Substitutions in an antibody Fv against a MADS-box domain-containing protein

The target was a MADS-box domain-containing protein from Mesangiospermae: MAGKRERIAIRRIDNLAARQVTFSKRRRGLFKKAEELSILCDAEVGLVVFSATGKLFNFASSRT

The starting Fv, with its heavy chain (HC) and light chain (LC) each numbered sequentially: VH: EVQLQQSGAELVRAGSSVKMSCKASGYTSTYSVTNWVKQRPGQGLEWIGYISMESGGTKYNEKFKGKTTLTVDKSSSTAYMQLRSLTSEDSAVYFCARQGVPPISQVGYYWGQGTTLTVSS VL: DIQMTQTTSSLSASLGDRVTISCRASQDVYKQLNWYQQKPDGTVSLLIYYSNSLQSGVPSRFSGSGSGTDYSLTISNLEQEDIATYFCQQSEDDPDTFGGGTKLEIK

All structures, and every call on whether binding rose, fell or held, came from computation rather than measurement.

1. The first substitution was LC E92H, in CDR-L3, where the glutamate formed salt bridges with R27 and R28 on a target helix. In this mutant, the predicted hold on the target was weaker, and the starting design remained the baseline. The complex could not be modelled reliably, but a mostly neutral histidine would be a poor replacement for a negative charge beside arginines.

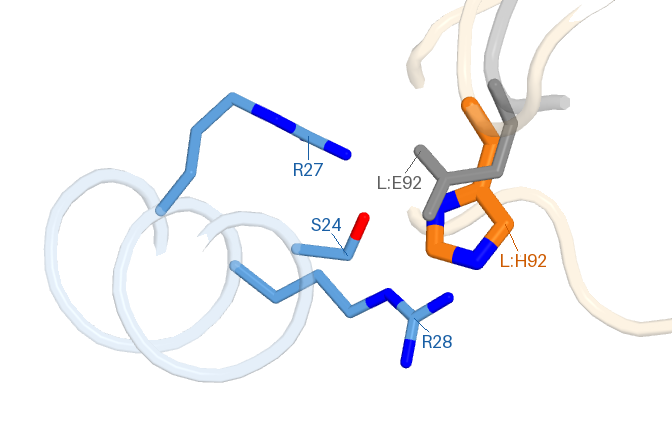
LC E92H overlaid on the baseline pose near target R27 and R28, with the old side chain gray, the new one orange and target residues blue. Dashes in these pictures mark polar contacts in a single prediction; the description keeps to bonds found in a majority of the models.

2. LC S53N changed a CDR-L2 serine that hydrogen-bonded to the backbone of target A60. With it introduced, predicted binding held about steady, so the baseline stayed. Asparagine kept the hydrogen bond and also packed against A60, while HC I104 lost contact with target V48. Either small polar residue seemed able to serve this strand.

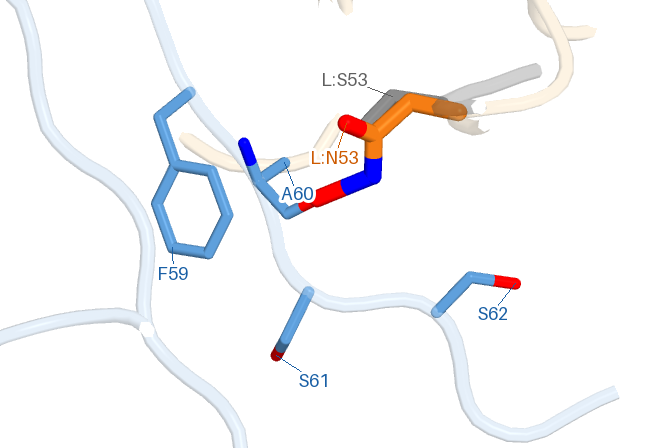
LC S53N with target F59, A60, S61 and S62.

3. LC E92L put leucine in place of the glutamate paired with target R27 and R28. Predicted affinity decreased, and the mutant was dropped. No dependable pose emerged. Leucine offers similar bulk without the carboxylate, which suggested that filling the space was not enough.

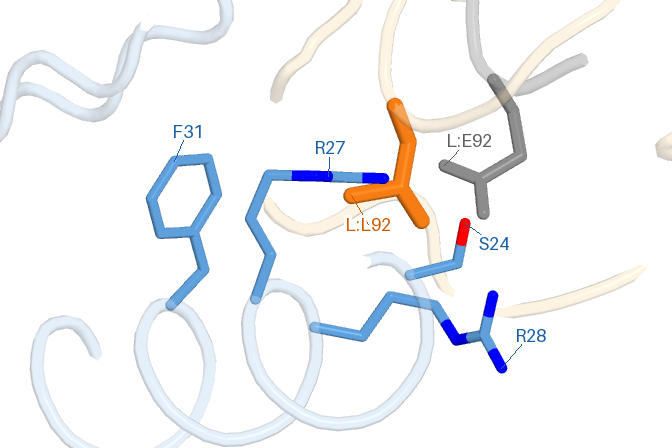
LC E92L with target S24, R27, R28 and F31.

4. HC V101F/LC E92Y placed aromatic rings at a CDR-H3 valine that lay against target F50 and at the glutamate facing R27 and R28. This mutant was predicted to bind worse and was not kept. Its placement on the target was uncertain. Losing the acid could have explained the drop, so V101F could not be judged separately.

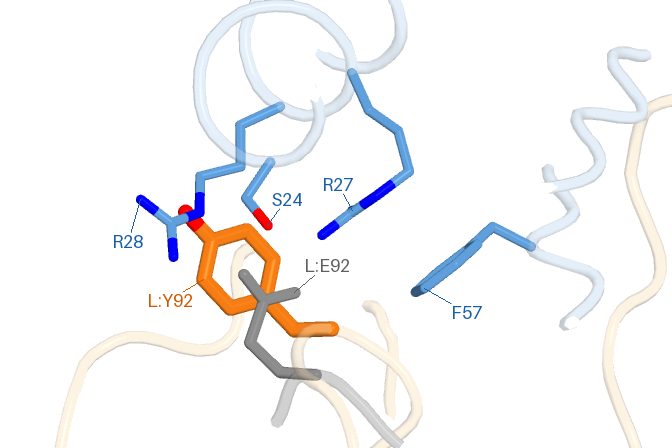
LC E92Y overlaid on the baseline pose, with target R27, R28 and F57.

5. Next came HC V107I/LC Y50H/LC S91M. HC V107 in CDR-H3 touched target L56 and N58, LC Y50 in CDR-L2 rested on F31 and F59, and the backbone of LC S91 in CDR-L3 hydrogen-bonded to K55. The mutant was a weaker predicted binder than the baseline and was set aside. It gave no trustworthy pose. Histidine may have covered the phenylalanines less well, or methionine may have crowded the space near K55, but neither was tested alone.

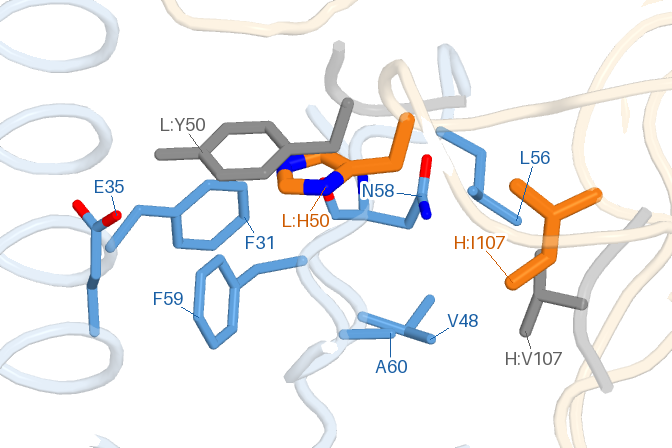
LC Y50H and HC V107I with target F31, L56, N58 and F59.

6. LC Q32M was built from the baseline, changing a CDR-L1 glutamine that packed against target F57. It was the stronger predicted binder and became the new baseline. Methionine touched the same residue, so the gain probably came from a better chemical match, with a flexible nonpolar side chain replacing a polar amide against an aromatic ring.

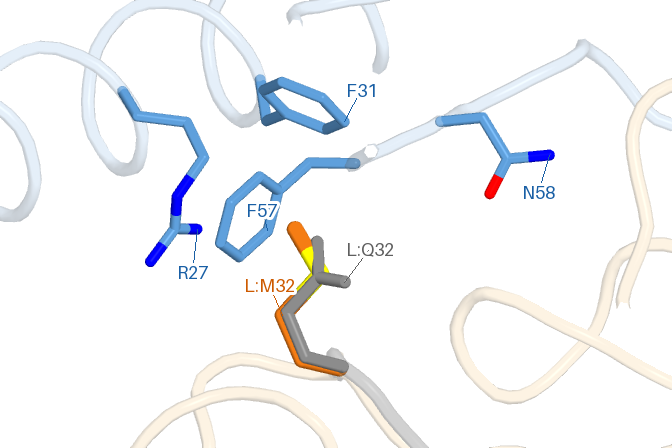
LC Q32M with target R27, F31, F57 and N58.

7. HC S29F/Q99K/I104F involved a CDR-H1 serine with no consistent target contact and a pair of CDR-H3 residues. Q99 packed against target L56 and hydrogen-bonded to its backbone, while I104 lay on G46 and V48. The modelled hold on the target was much weaker, and none of the substitutions was kept. With no reliable pose, the cause stayed open. A charge beside L56 or an oversized ring at HC 104 was each plausible.

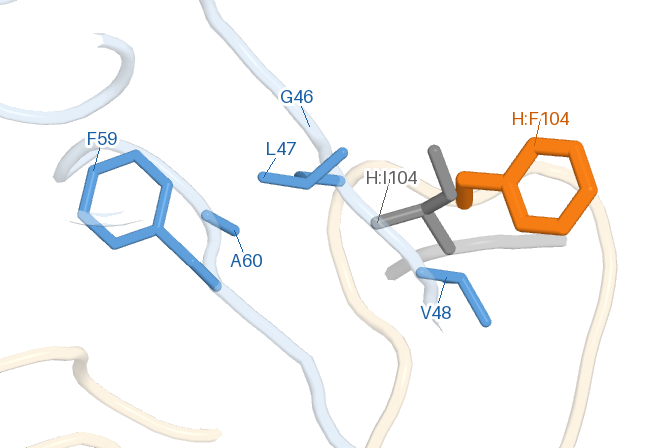
HC I104F with target G46, V48, F59 and A60.

8. LC E92D shortened the acid that paired with target R27 and R28 by one methylene. The prediction was tighter binding, and this became the baseline. Aspartate preserved the salt bridges and added a backbone hydrogen bond with R27. The shorter side chain may have let the loop settle closer to the helix while keeping its charge.

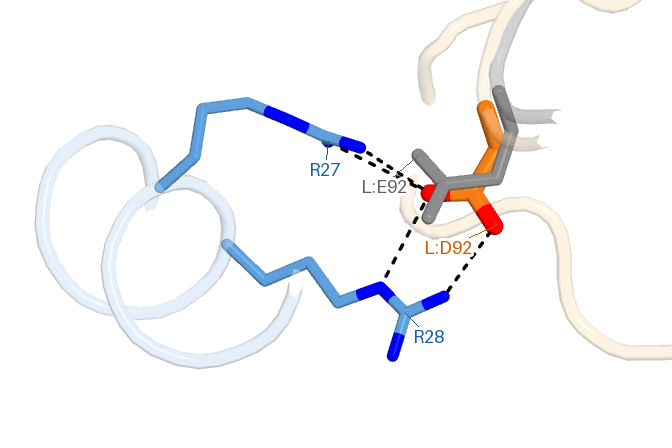
LC E92D with target R27 and R28.

9. LC D92T replaced that aspartate, with its salt bridges to target R27 and R28 and its backbone hydrogen bond to R27. Predicted affinity decreased sharply, so aspartate stayed. The binding mode was unresolved. Threonine is short and polar but uncharged, which argued that aspartate's small size helped only in combination with its charge.

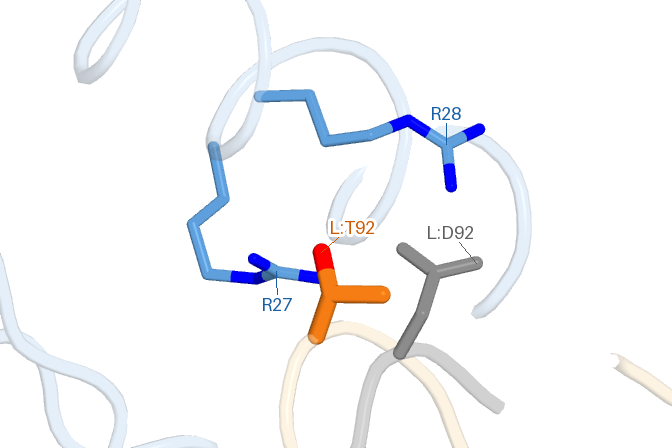
LC D92T with target R27 and R28.

10. LC D92R reversed the charge of the residue paired with target R27 and R28. The mutant was predicted to bind far worse and was discarded. No convincing complex was obtained, and the likely reason was repulsion between the new arginine and the target's own.

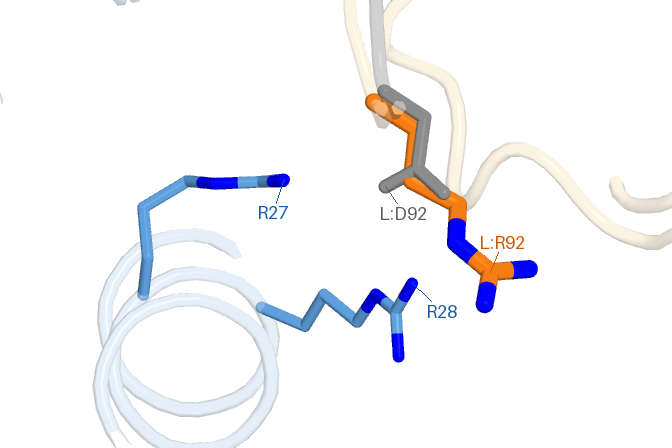
LC D92R overlaid on the baseline pose, with target R27 and R28.

11. LC K31Y/D96W put aromatics at a CDR-L1 lysine that formed a salt bridge with target E35 and a CDR-L3 aspartate that formed one with K55. This was a much weaker predicted binder than the baseline, which stood. The pose was unreliable. Neither ring could supply the lost charge, and both added bulk, though their separate costs were unknown.

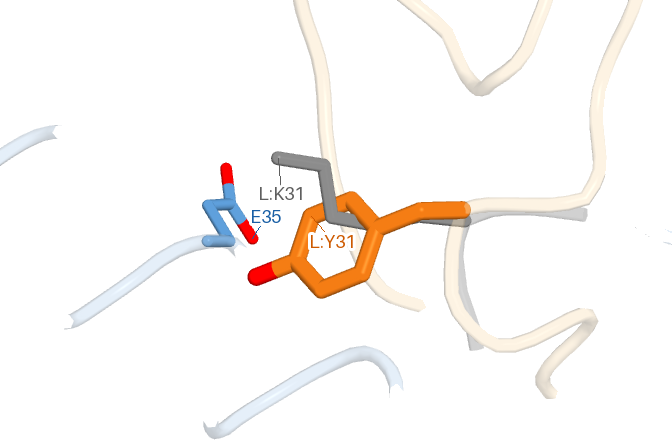
LC K31Y with target E35.

12. LC Y30H/D92Q changed the CDR-L1 tyrosine that leaned on target R28, together with the aspartate that engaged R27 and R28. It was by far the weaker binder in the prediction and was not carried forward. Its contacts could not be assigned with confidence. A neutral amide at LC 92 fitted the earlier losses there, leaving the effect of Y30H unclear.

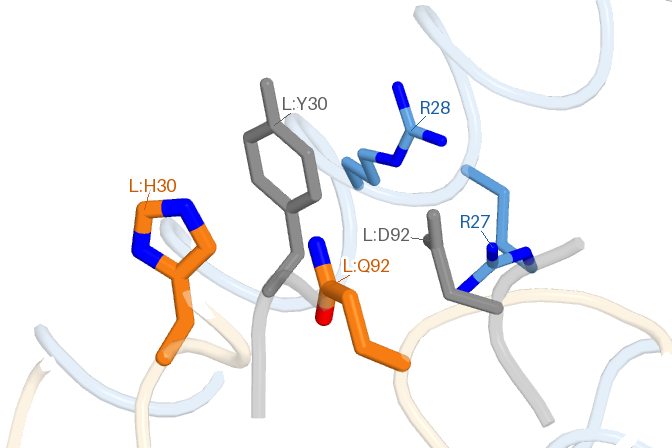
LC Y30H/D92Q with target R27 and R28.

13. HC V33D changed a CDR-H1 valine that sat against target G54. In this mutant, the predicted hold was much weaker, so valine was retained. The Fv shifted, and the aspartate only grazed G54, K55 and L56. HC V101 lost target F50, and LC framework residue Y49 lost N58. Despite the nearby lysine, this spot seemed to need close packing, and a partly buried carboxylate without a salt bridge would be costly.

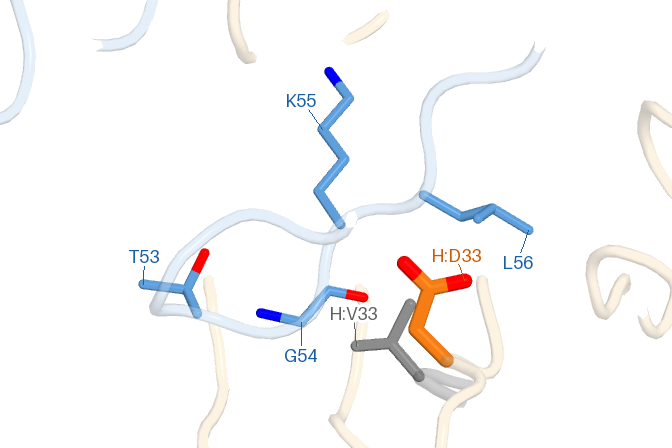
HC V33D with target T53, G54, K55 and L56.

14. LC Y50H/D92H put histidines in place of the tyrosine on target F31 and F59 and the aspartate at R27 and R28. The computed result was much looser binding, and the baseline was unchanged. The pose was again in doubt. Histidine at LC 92 had already hurt by itself, so this said little about Y50H.

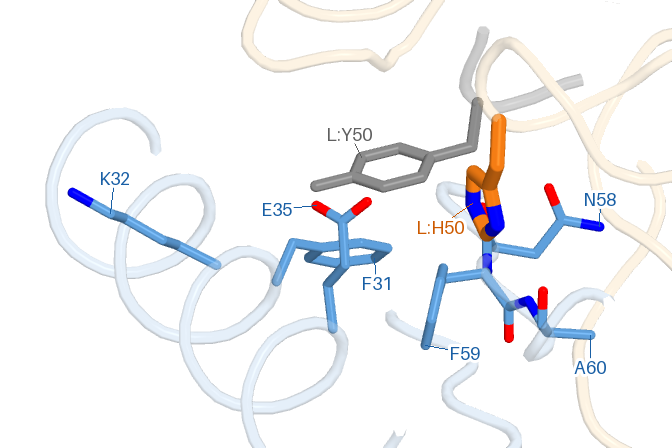
LC Y50H overlaid on the baseline pose, with target F31, E35 and F59.

15. HC G57T/Q99N changed a CDR-H2 glycine with no regular target contact and the glutamine that packed on target L56 and hydrogen-bonded to its backbone. Predicted affinity increased, and both substitutions entered the baseline. HC T57 only brushed T53, and HC N99 stayed against L56 without the hydrogen bond. LC M32 now also reached R27 and F31, while HC V101 left F50. A small resettling of the interface may have helped, but the contacts did not show which substitution was responsible.

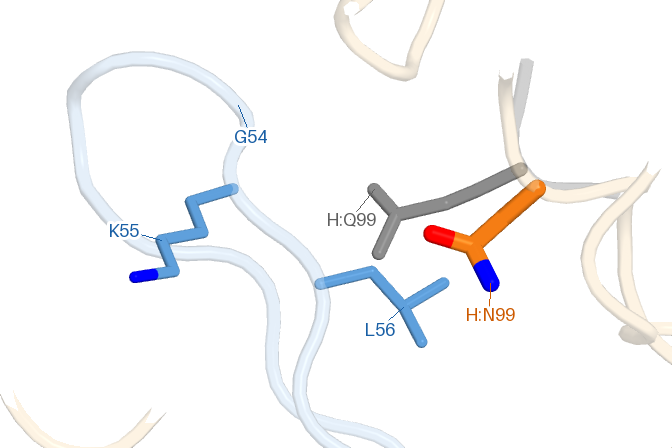
HC Q99N with target G54, K55 and L56.

16. LC N52Y enlarged a CDR-L2 asparagine that made only glancing contact with target E35. The mutant was predicted to bind about equally well and was not adopted. Tyrosine hydrogen-bonded to E35 and packed against it and F59. The added contacts did not explain the flat result, and showed that touching more of the target need not improve a prediction.

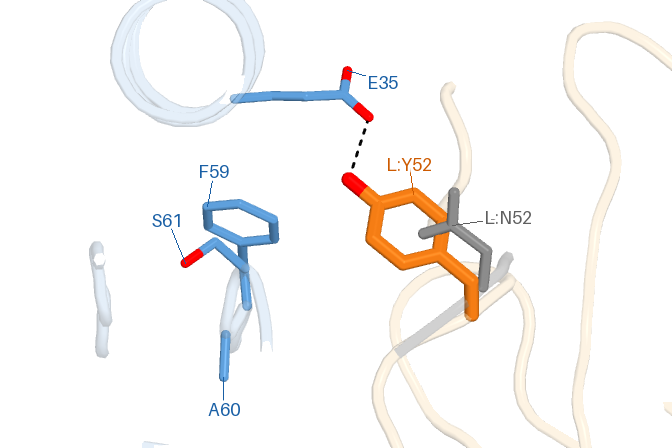
LC N52Y with target E35, F59, A60 and S61.

17. HC S52N/LC S91T/LC D94E was a set of conservative substitutions. HC S52 in CDR-H2 scarcely reached target T53, while in CDR-L3 the S91 backbone hydrogen-bonded to K55 and D94 formed a salt bridge with it. The mutant was a stronger predicted binder and became the baseline. HC N52 gained a hydrogen bond to the T53 backbone, LC T91 and E94 preserved the interactions with K55, and HC I104 traded target G46 for N58. The new hydrogen bond was a plausible contributor, though no substitution was isolated.

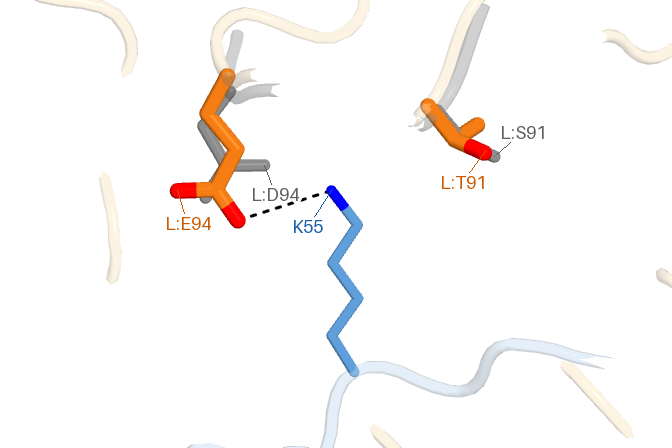
LC S91T/D94E with target K55.

The best design overall carried HC S52N/G57T/Q99N and LC Q32M/S91T/E92D/D94E. It had a confidently modelled interface and was predicted to bind far better than the start.

Its sequence was: VH: EVQLQQSGAELVRAGSSVKMSCKASGYTSTYSVTNWVKQRPGQGLEWIGYINMESGTTKYNEKFKGKTTLTVDKSSSTAYMQLRSLTSEDSAVYFCARNGVPPISQVGYYWGQGTTLTVSS VL: DIQMTQTTSSLSASLGDRVTISCRASQDVYKMLNWYQQKPDGTVSLLIYYSNSLQSGVPSRFSGSGSGTDYSLTISNLEQEDIATYFCQQTDDEPDTFGGGTKLEIK

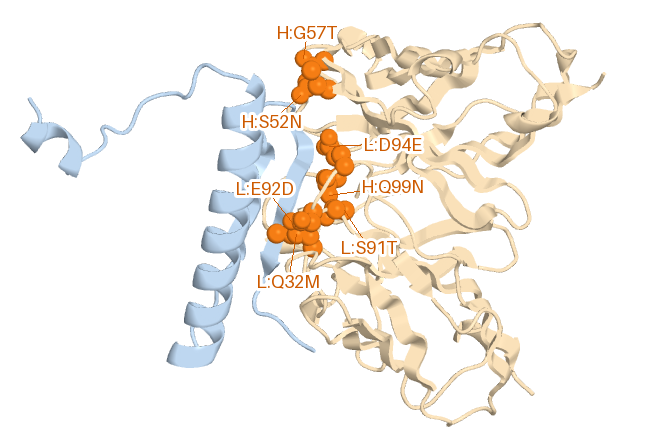
The whole final complex, with the target pale blue, the binder pale orange and side chains that differ from the start as orange spheres.

Above all, the predictions favored an acid at LC 92 facing target R27 and R28, with aspartate ahead of glutamate. The best design also matched target K55 with acids at LC 94 and 96, and E35 with lysine at LC 31, although these were never tested singly.

On the target's aromatic patch, the predictions favored methionine at LC 32 against F57 and F31, while LC Y49 and Y50 covered F59. Along the neighboring strand surface, the best design used compact nonpolar residues, with HC V33 on G54 and HC V107 on L56, and kept HC Y31 on F50. Polar side chains supplied hydrogen bonds, from HC Y50 and N52 to target T53 and from LC S53 to the A60 backbone, where asparagine did about as well.

The clearest things to avoid were a neutral or positive residue at LC 92 and an aspartate at HC 33. Combinations that introduced large aromatics also fared poorly, though the rings themselves could not be blamed. The predicted gains all came from modest changes that kept the existing charge pairs intact.